# A nanobody against a HicB-like antitoxin

The target was the HicB-like antitoxin of toxin-antitoxin system domain-containing protein from Pseudomonas.

Target sequence: MHYPIIIEWGDERTAPGIEIPDIPGAVTAGATFEEAYDAAIEIVQTLLQKIRAEGLQIPLPTSVNKHRDNPEFAGRGWGMLKI

Starting nanobody, numbered sequentially along the chain: EVQLVESGGGLVQPGGSLRLSCAASGRTDSIKVMAWFRQAPGQEREFVAGIILSARRELYADSVRGRFTNSRDNSKNTLYLQMNSLRAEDTAVYYCAAGDRNAVSVYYYGILFDYWGQGTLVTVSS

Computed backbone of the complex, before any changes:
Amino acid sequence: MHYPIIIEWGDERTAPGIEIPDIPGAVTAGATFEEAYDAAIEIVQTLLQKIRAEGLQIPLPTSVNKHRDNPEFAGRGWGMLKI
Amino acid sequence: EVQLVESGGGLVQPGGSLRLSCAASGRTDSIKVMAWFRQAPGQEREFVAGIILSARRELYADSVRGRFTNSRDNSKNTLYLQMNSLRAEDTAVYYCAAGDRNAVSVYYYGILFDYWGQGTLVTVSS
């Protein structure tokens, strides 16, 4: 599965980070983007396993284009998280 | 091995402010994320605010965004929650939580947070 991600590259005041719109409230960060990305893989796998264990439907990935139509995400950088 | 102690709760009028503190002790070098949760009587515990410590990256619940601010004092291993413009619906027991992952989520928090404080009561009332 491929989840769209919002990439925050960071600057001298903030570290790089990732938001995952299809998994509400999931945010990761790291000293590098690679750390944030690795944390995102781990947290998504863990959350999906817990959702399935509770007998709930997992949140399915949607397209980047669908999220780009949301004004809250205007001007954001996008990537994909392969699970 | 990590102990969290909240303080700063109390009675405050609507529109008022409080500053909560969470002092961490023990093996605090393993802590990568800290957060505040709250639970009102008869309600589920809900996420309030969180911070990924090494990255200084913060997340806030929509209900508190713009009113509550995390801050920390690294020399004291203390997380603060500045709560402004308090409302009656902010009345709850506030819990500090900590975990060893570089991640925060408003849902499914039991996996991300291994350590919890005992809570501090905030009452917003006339």

Every structure and binding effect described here was computed, and none was measured.

## CDR2 and CDR3 along the target's strands

The first round changed the binder's Ser54 to Ile in CDR2 and Val106 to Glu in CDR3, and I'd call the pair a winner for predicted binding. The starting design had no reliable placement on the target. Now Ile54 rested against the target's Gly30 and Ala31, and Glu106 against its Gly25. Either substitution could have been responsible, and together they became the current lead.

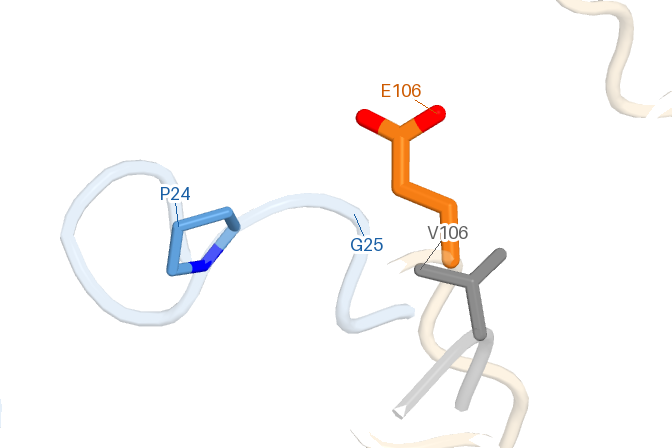
Val106 to Glu near the target's Pro24 and Gly25, with the old side chain gray, the new one orange and target residues blue. The close-ups each come from a single predicted structure, whose polar contacts are dashed; the text counts only contacts that most of the models share.

The next variant, Ser105 to Lys in CDR3, was expected to bind less tightly than the current lead and was dropped. Serine had hydrogen-bonded to the backbone of the target's Pro24 and touched Ala26. With lysine, the complex could no longer be modelled with confidence. A long, charged side chain probably suited this largely nonpolar spot poorly.

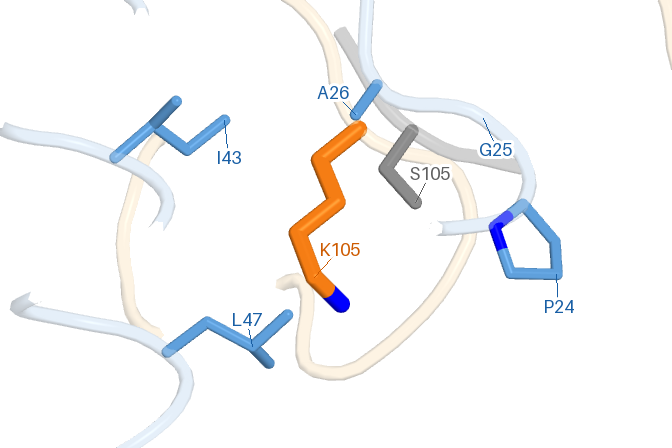
Ser105 to Lys, with the target's Pro24, Gly25, Ala26, Ile43 and Leu47.

Under Ala55 to Tyr in CDR2, predicted affinity went up. Alanine had only grazed the target's Ala15 and Ala29. Tyrosine lay across Glu8, Pro16, Gly17, Val27 and Ala29 and hydrogen-bonded to Glu19. A broad ring with a polar tip seemed well matched to a surface of small residues bordered by acids. Although the binder's Arg101 lost a salt bridge to the target's Glu42, Tyr55 was kept.

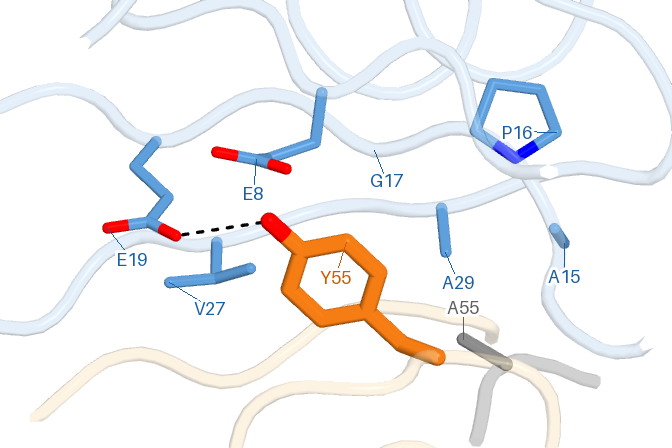
Ala55 to Tyr, with the target's Glu8, Ala15, Pro16, Gly17, Glu19, Val27 and Ala29.

After Arg101 to Asn and Leu112 to Lys, both in CDR3, the models showed a loss in affinity. Both original residues had brushed Ile43 on the target's helix, and neither replacement held a steady contact. Giving up nonpolar surface beside that isoleucine may have been the cost, and the pair was set aside.

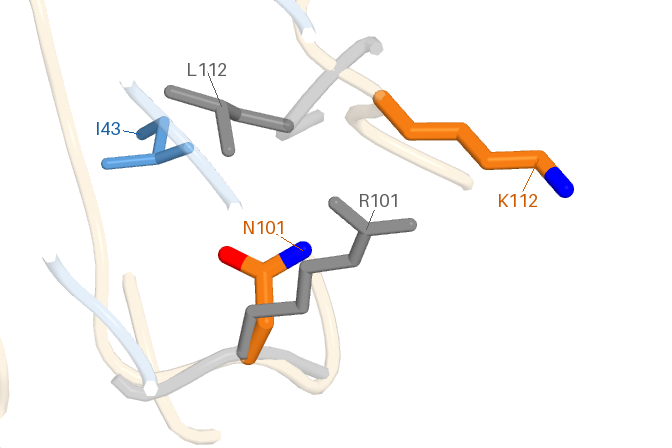
Arg101 to Asn and Leu112 to Lys, with the target's Ile43.

Taken alone, the reversal of Ile54 to Ser was predicted to bind less tightly than the current lead. Serine kept a backbone hydrogen bond with the target's Ala15 but lost isoleucine's packing against Ala15, Ala29 and Gly30. That suggested the hydrophobic side chain itself mattered, and Ile54 stayed.

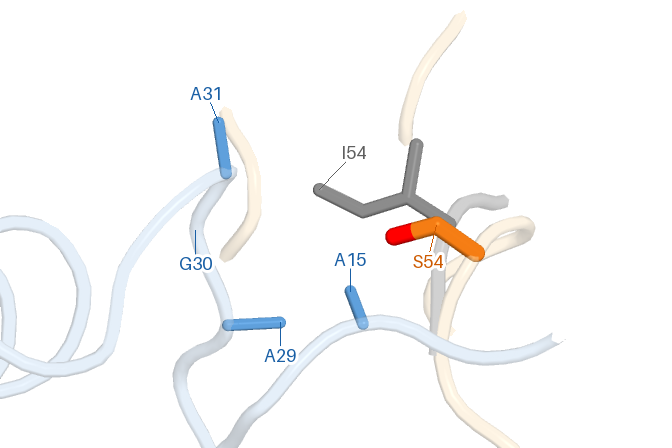
Ile54 to Ser, with the target's Ala15, Ala29, Gly30 and Ala31.

When Lys32 to Tyr in CDR1, Glu58 to Thr in CDR2, and Val104 to Leu and Tyr109 to Pro in CDR3 were introduced together, predicted binding improved. Positions 32, 58 and 109 made no lasting contact before or after. Leu104, like valine, packed against the target's Val27 and paired with its backbone. The contacts did not explain the gain, but all four substitutions were carried forward.

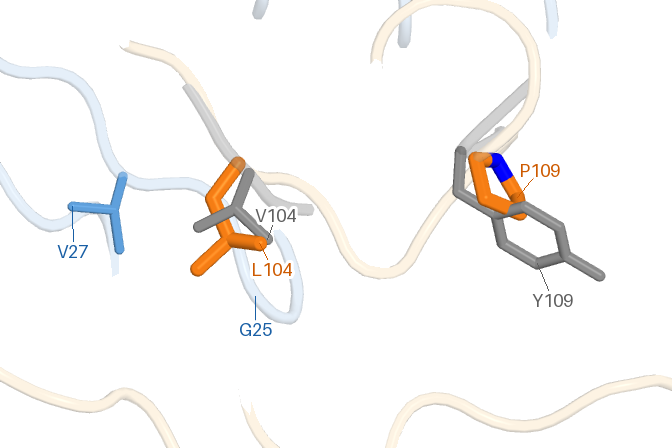
Val104 to Leu and Tyr109 to Pro, with the target's Gly25 and Val27.

## Between the strands and the helix

I'd call the next round, Val33 to Ser in CDR1 with Ser105 to Ile, neutral for predicted binding. Position 33 stayed clear of the target. Ile105 kept serine's contact with the target's Leu47 and added a backbone hydrogen bond to Gly25, while the binder's Arg101 regained its salt bridge. Losses at the binder's Arg56, Glu106 and Tyr107 may have offset this, and the current lead stood.

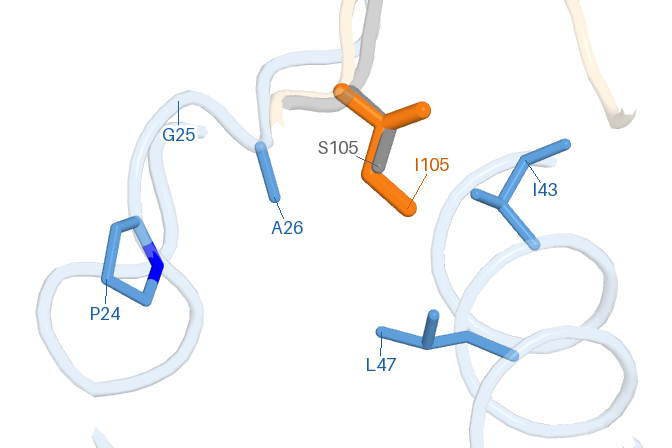
Ser105 to Ile, with the target's Pro24, Gly25, Ala26, Ile43 and Leu47.

A variant pairing Asp100 to Thr in CDR3 with Ser105 to Ile was expected to bind less tightly and was not kept. Neither residue at 100 held on to the target. Ile105 bonded to the target's Gly25 and packed against Ala26, Ile43 and Leu47, but neighboring Glu106 lost its backbone bond to Pro24. Extra packing at one position had not guaranteed a better design.

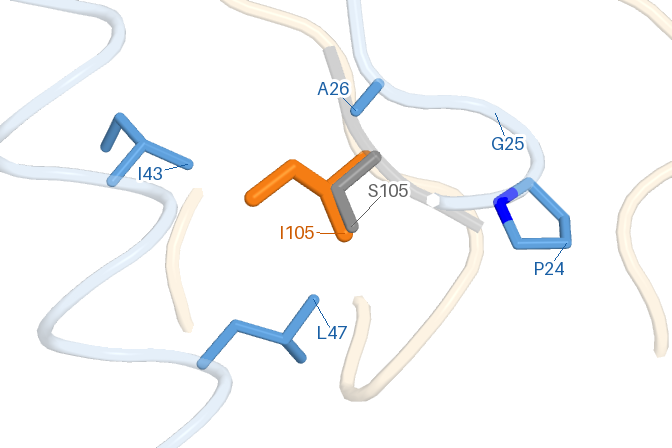
Ser105 to Ile beside the target's Pro24, Gly25, Ala26, Ile43 and Leu47.

Under Ile52 to Ser in CDR2, Tyr55 to Phe and Glu106 to Asn, predicted affinity fell sharply. Ile52 had covered the target's Val27, Thr28 and Ala29, Tyr55 had hydrogen-bonded to Glu19, and Glu106 had lain along Pro24 and Gly25. The variant had no dependable pose and was discarded. Losing both a hydrophobic side chain and the tyrosine hydroxyl was a plausible cause, though the three effects could not be separated.

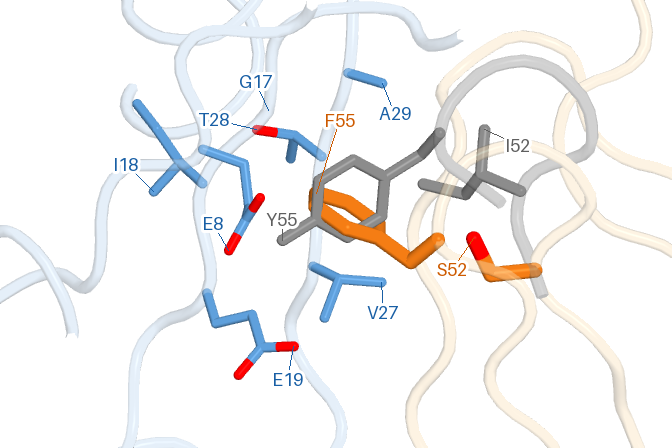
Tyr55 to Phe and Ile52 to Ser, with the target's Glu8, Gly17, Ile18, Glu19, Val27, Thr28 and Ala29.

After Ile52 to Pro, Leu59 to Phe in CDR2 and Tyr107 to Asp in CDR3, the modelled loss in affinity was large. Pro52 reached only the target's Val27, and Phe59 kept Val27 while trading Gly25 for Glu19. Asp107 hardly met Pro24, where tyrosine had packed against both Pro24 and Ile51. The binder's Tyr108 also let go of the target's Lys50 and Glu54. Coverage had thinned in several places, and none of the three was kept.

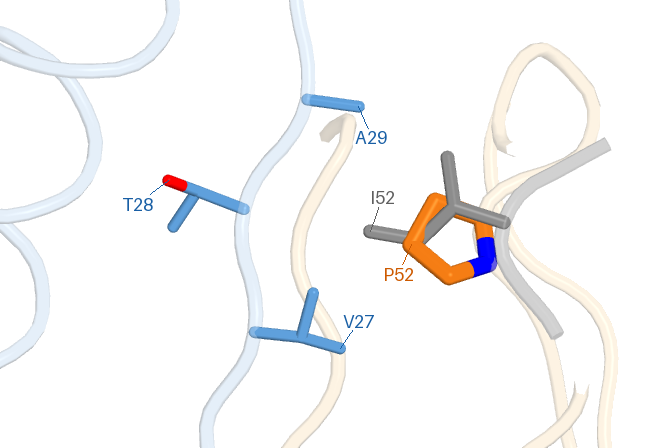
Ile52 to Pro, with the target's Val27, Thr28 and Ala29.

Taken together, Val33 to Ser, Ser105 to Ile and Leu112 to Ile were predicted to bind more tightly, and became the current lead. Ser33 again made no steady contact, and Ile105 again met the target's Gly25 and Leu47. Since those two substitutions had been neutral as a pair, Ile112 made the difference in this setting. It touched the target's Ile43 just as leucine had, but the binder's Ile111 now packed against Leu47. Branching closer to the backbone may have seated the loop better on the helix.

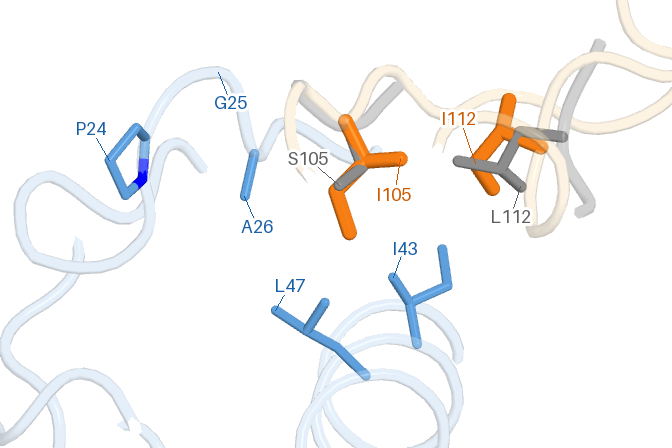
Ser105 to Ile and Leu112 to Ile, with the target's Pro24, Gly25, Ala26, Ile43 and Leu47.

When Asp100 to Asn was introduced, predicted binding stayed about the same, and it was not adopted. Neither side chain engaged the target, although the binder's Ala103 picked up a contact with the target's Thr28. The negative charge at 100 appeared dispensable.

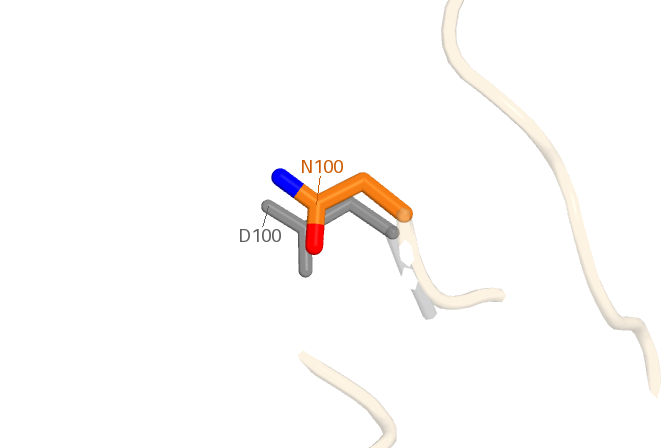
Asp100 to Asn, with no target residue close enough to be drawn.

## The acidic patch and the Pro24 loop

I'd call Arg57 to Leu in CDR2 a heavy loser for predicted binding. Arginine had packed against the target's Glu8, Glu19 and Arg76 and formed a salt bridge with Glu19, despite the like charge on Arg76. Leucine touched only Val27, and the pose shifted, costing the binder's Ile52 some packing and Ile54 its backbone bond. The salt bridge had probably helped hold CDR2 in place, so Arg57 stayed.

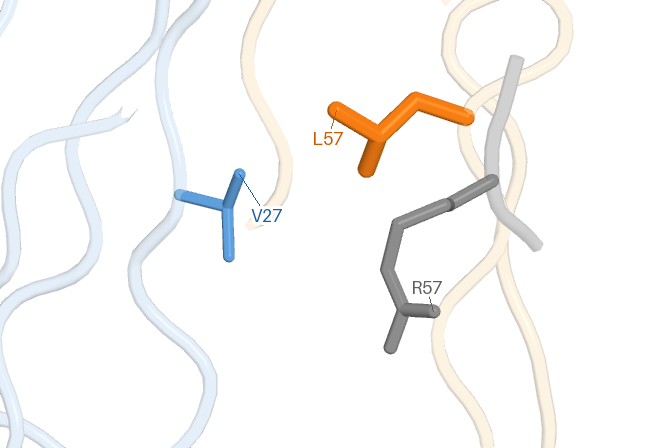
Arg57 to Leu, with the old binder laid onto the new pose and the target's Val27 drawn.

The variant with Ile54 to Val, Tyr55 to Asn and Leu104 to Arg was expected to bind far less tightly and was rejected. The original residues had covered the target's strands, with Ile54 on Ala29 and Gly30, and Tyr55 and Leu104 on Val27. No credible pose remained. Shrinking two side chains while bringing a charge to Val27 probably undermined that packing, though no single substitution could be blamed.

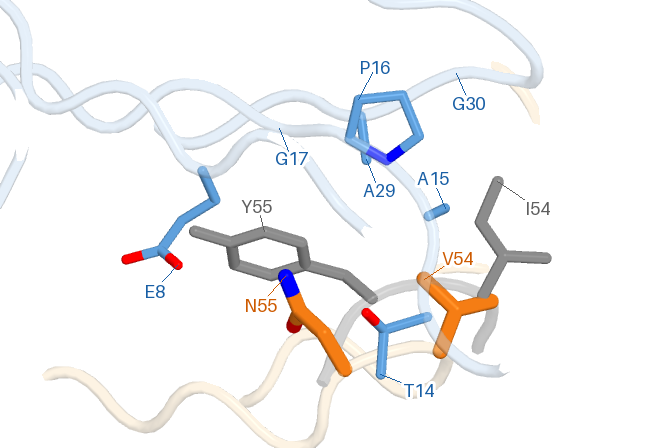
Tyr55 to Asn and Ile54 to Val, with the target's Glu8, Thr14, Ala15, Pro16, Gly17, Ala29 and Gly30.

Under Arg57 to Lys, Leu104 to Phe and Ile111 to Gly in CDR3, predicted affinity dropped steeply. Lysine preserved the salt bridge to the target's Glu19 but not arginine's packing. Phe104 kept its hold on Val27 and added Gly25. Glycine gave up Ile111's contacts with Thr46, Leu47 and Lys50 on the helix. Either loss of packing could have mattered, and the current lead was unchanged.

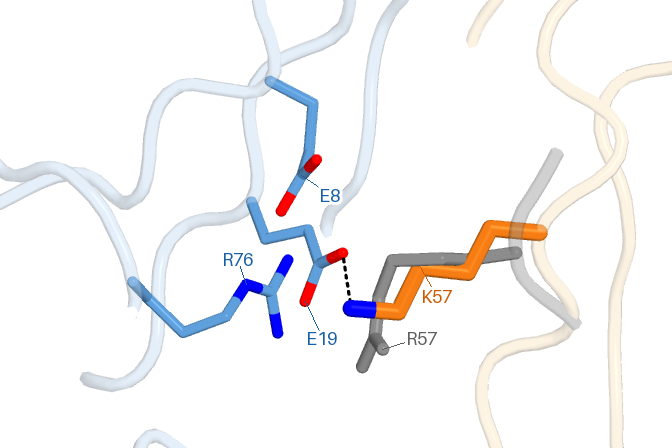
Arg57 to Lys, with the target's Glu8, Glu19 and Arg76.

After Tyr107 to Lys, the models showed parity in affinity with the current lead. Tyrosine had rested on the target's Pro24, whereas lysine merely skimmed Leu47. The ring seemed to contribute little here, but with nothing gained, Tyr107 remained.

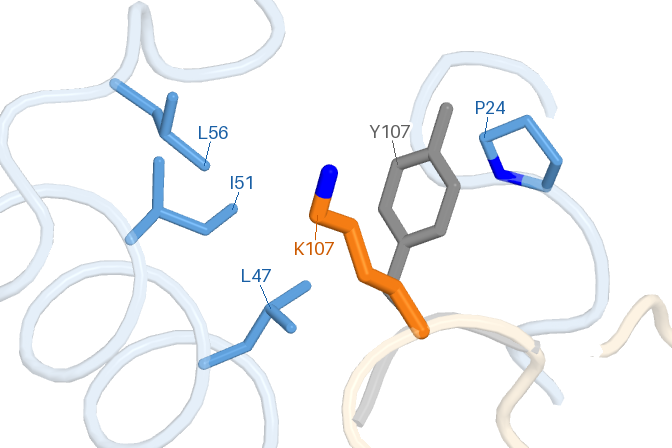
Tyr107 to Lys, with the target's Pro24, Leu47, Ile51 and Leu56.

Taken as a pair, Tyr55 to Lys and Glu106 to Ala were predicted to bind less tightly and were dropped. Ala106 kept the backbone bond to the target's Pro24 but lost the packing there. Lys55 left tyrosine's site for the target's Arg13, Thr14 and Ala15, and hydrogen-bonded to the backbone of Asp11. Even with acids nearby, a positive charge apparently could not stand in for the ring.

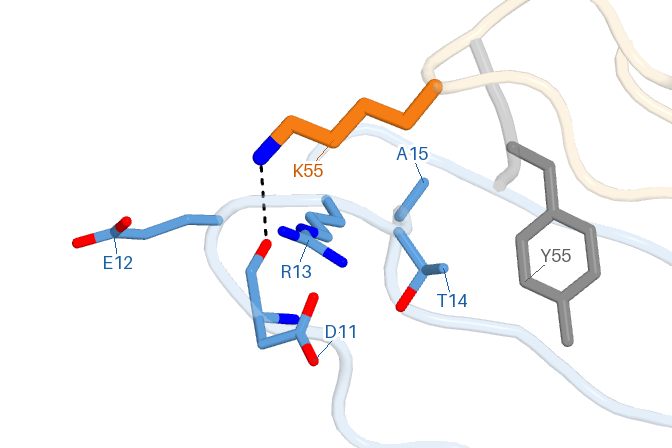
Tyr55 to Lys, with the old binder laid onto the new pose and the target's Asp11, Glu12, Arg13, Thr14 and Ala15 drawn.

When Ile54 to Ser, Ile105 to Phe and Tyr107 to Phe were introduced, predicted binding weakened greatly, and they were not kept. Ser54 again lost the packing on the target's Ala15, Ala29 and Gly30. Phe105 kept Gly25 and Leu47 and added Ala26, Ile43 and Val44, while Phe107 stayed on Pro24. Ser54 had been unfavorable on its own and probably explained part of the loss.

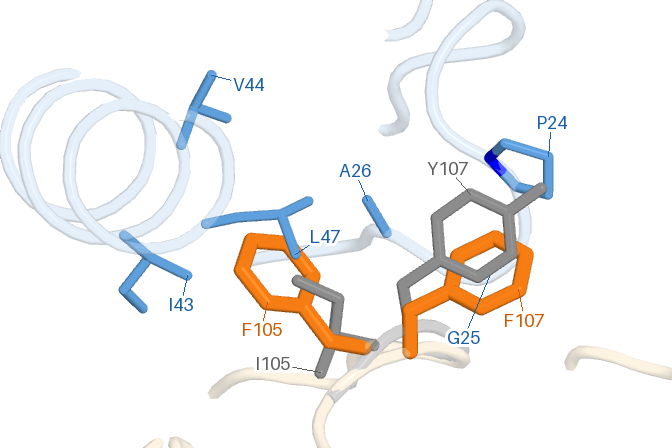
Ile105 to Phe and Tyr107 to Phe, with the target's Pro24, Gly25, Ala26, Ile43, Val44 and Leu47.

## The whole interface

The best design came from the round that combined Ser33, Ile105 and Ile112. It had a confidently modelled interface and was predicted to bind far better than the starting nanobody.

Final sequence: EVQLVESGGGLVQPGGSLRLSCAASGRTDSIYSMAWFRQAPGQEREFVAGIILIYRRTLYADSVRGRFTNSRDNSKNTLYLQMNSLRAEDTAVYYCAAGDRNALIEYYPGIIFDYWGQGTLVTVSS

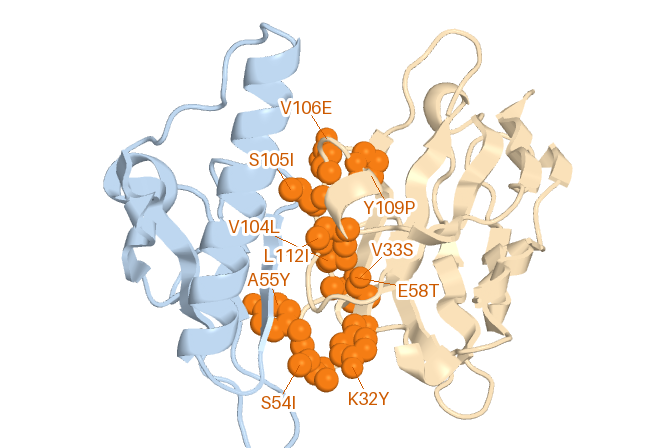
The whole final complex, with the target pale blue, the binder pale orange and side chains that differ from the start as orange spheres.

Along the target's strands, the predictions favored hydrophobic cover from CDR2, with Ile52 over Val27 to Ala29 and Ile54 over Ala15, Ala29 and Gly30. At the acidic patch they favored Tyr55 and Arg57, both packing broadly and bonding to the target's Glu19. Single substitutions supported Ile54, Tyr55 and Arg57 most directly. The binder's Arg56, framework Arg65 and Arg101 added salt bridges to the target's Glu8, Glu72 and Glu42, respectively.

In CDR3, the favored arrangement paired the backbones of Asn102, Leu104, Ile105 and Glu106 with the target's Ala29, Val27, Gly25 and Pro24. Isoleucines at 105, 111 and 112 covered the helix around the target's Ile43 and Leu47, and Tyr108 extended along it to hydrogen-bond with Glu54. Position 100 tolerated Asn, and position 107 tolerated Lys.

The predictions argued against serine at 54, lysine at 105 and leucine at 57. Less directly, because other substitutions came with them, they also argued against replacing Ile52 or Tyr55 and against giving up nonpolar side chains at 111 and 112.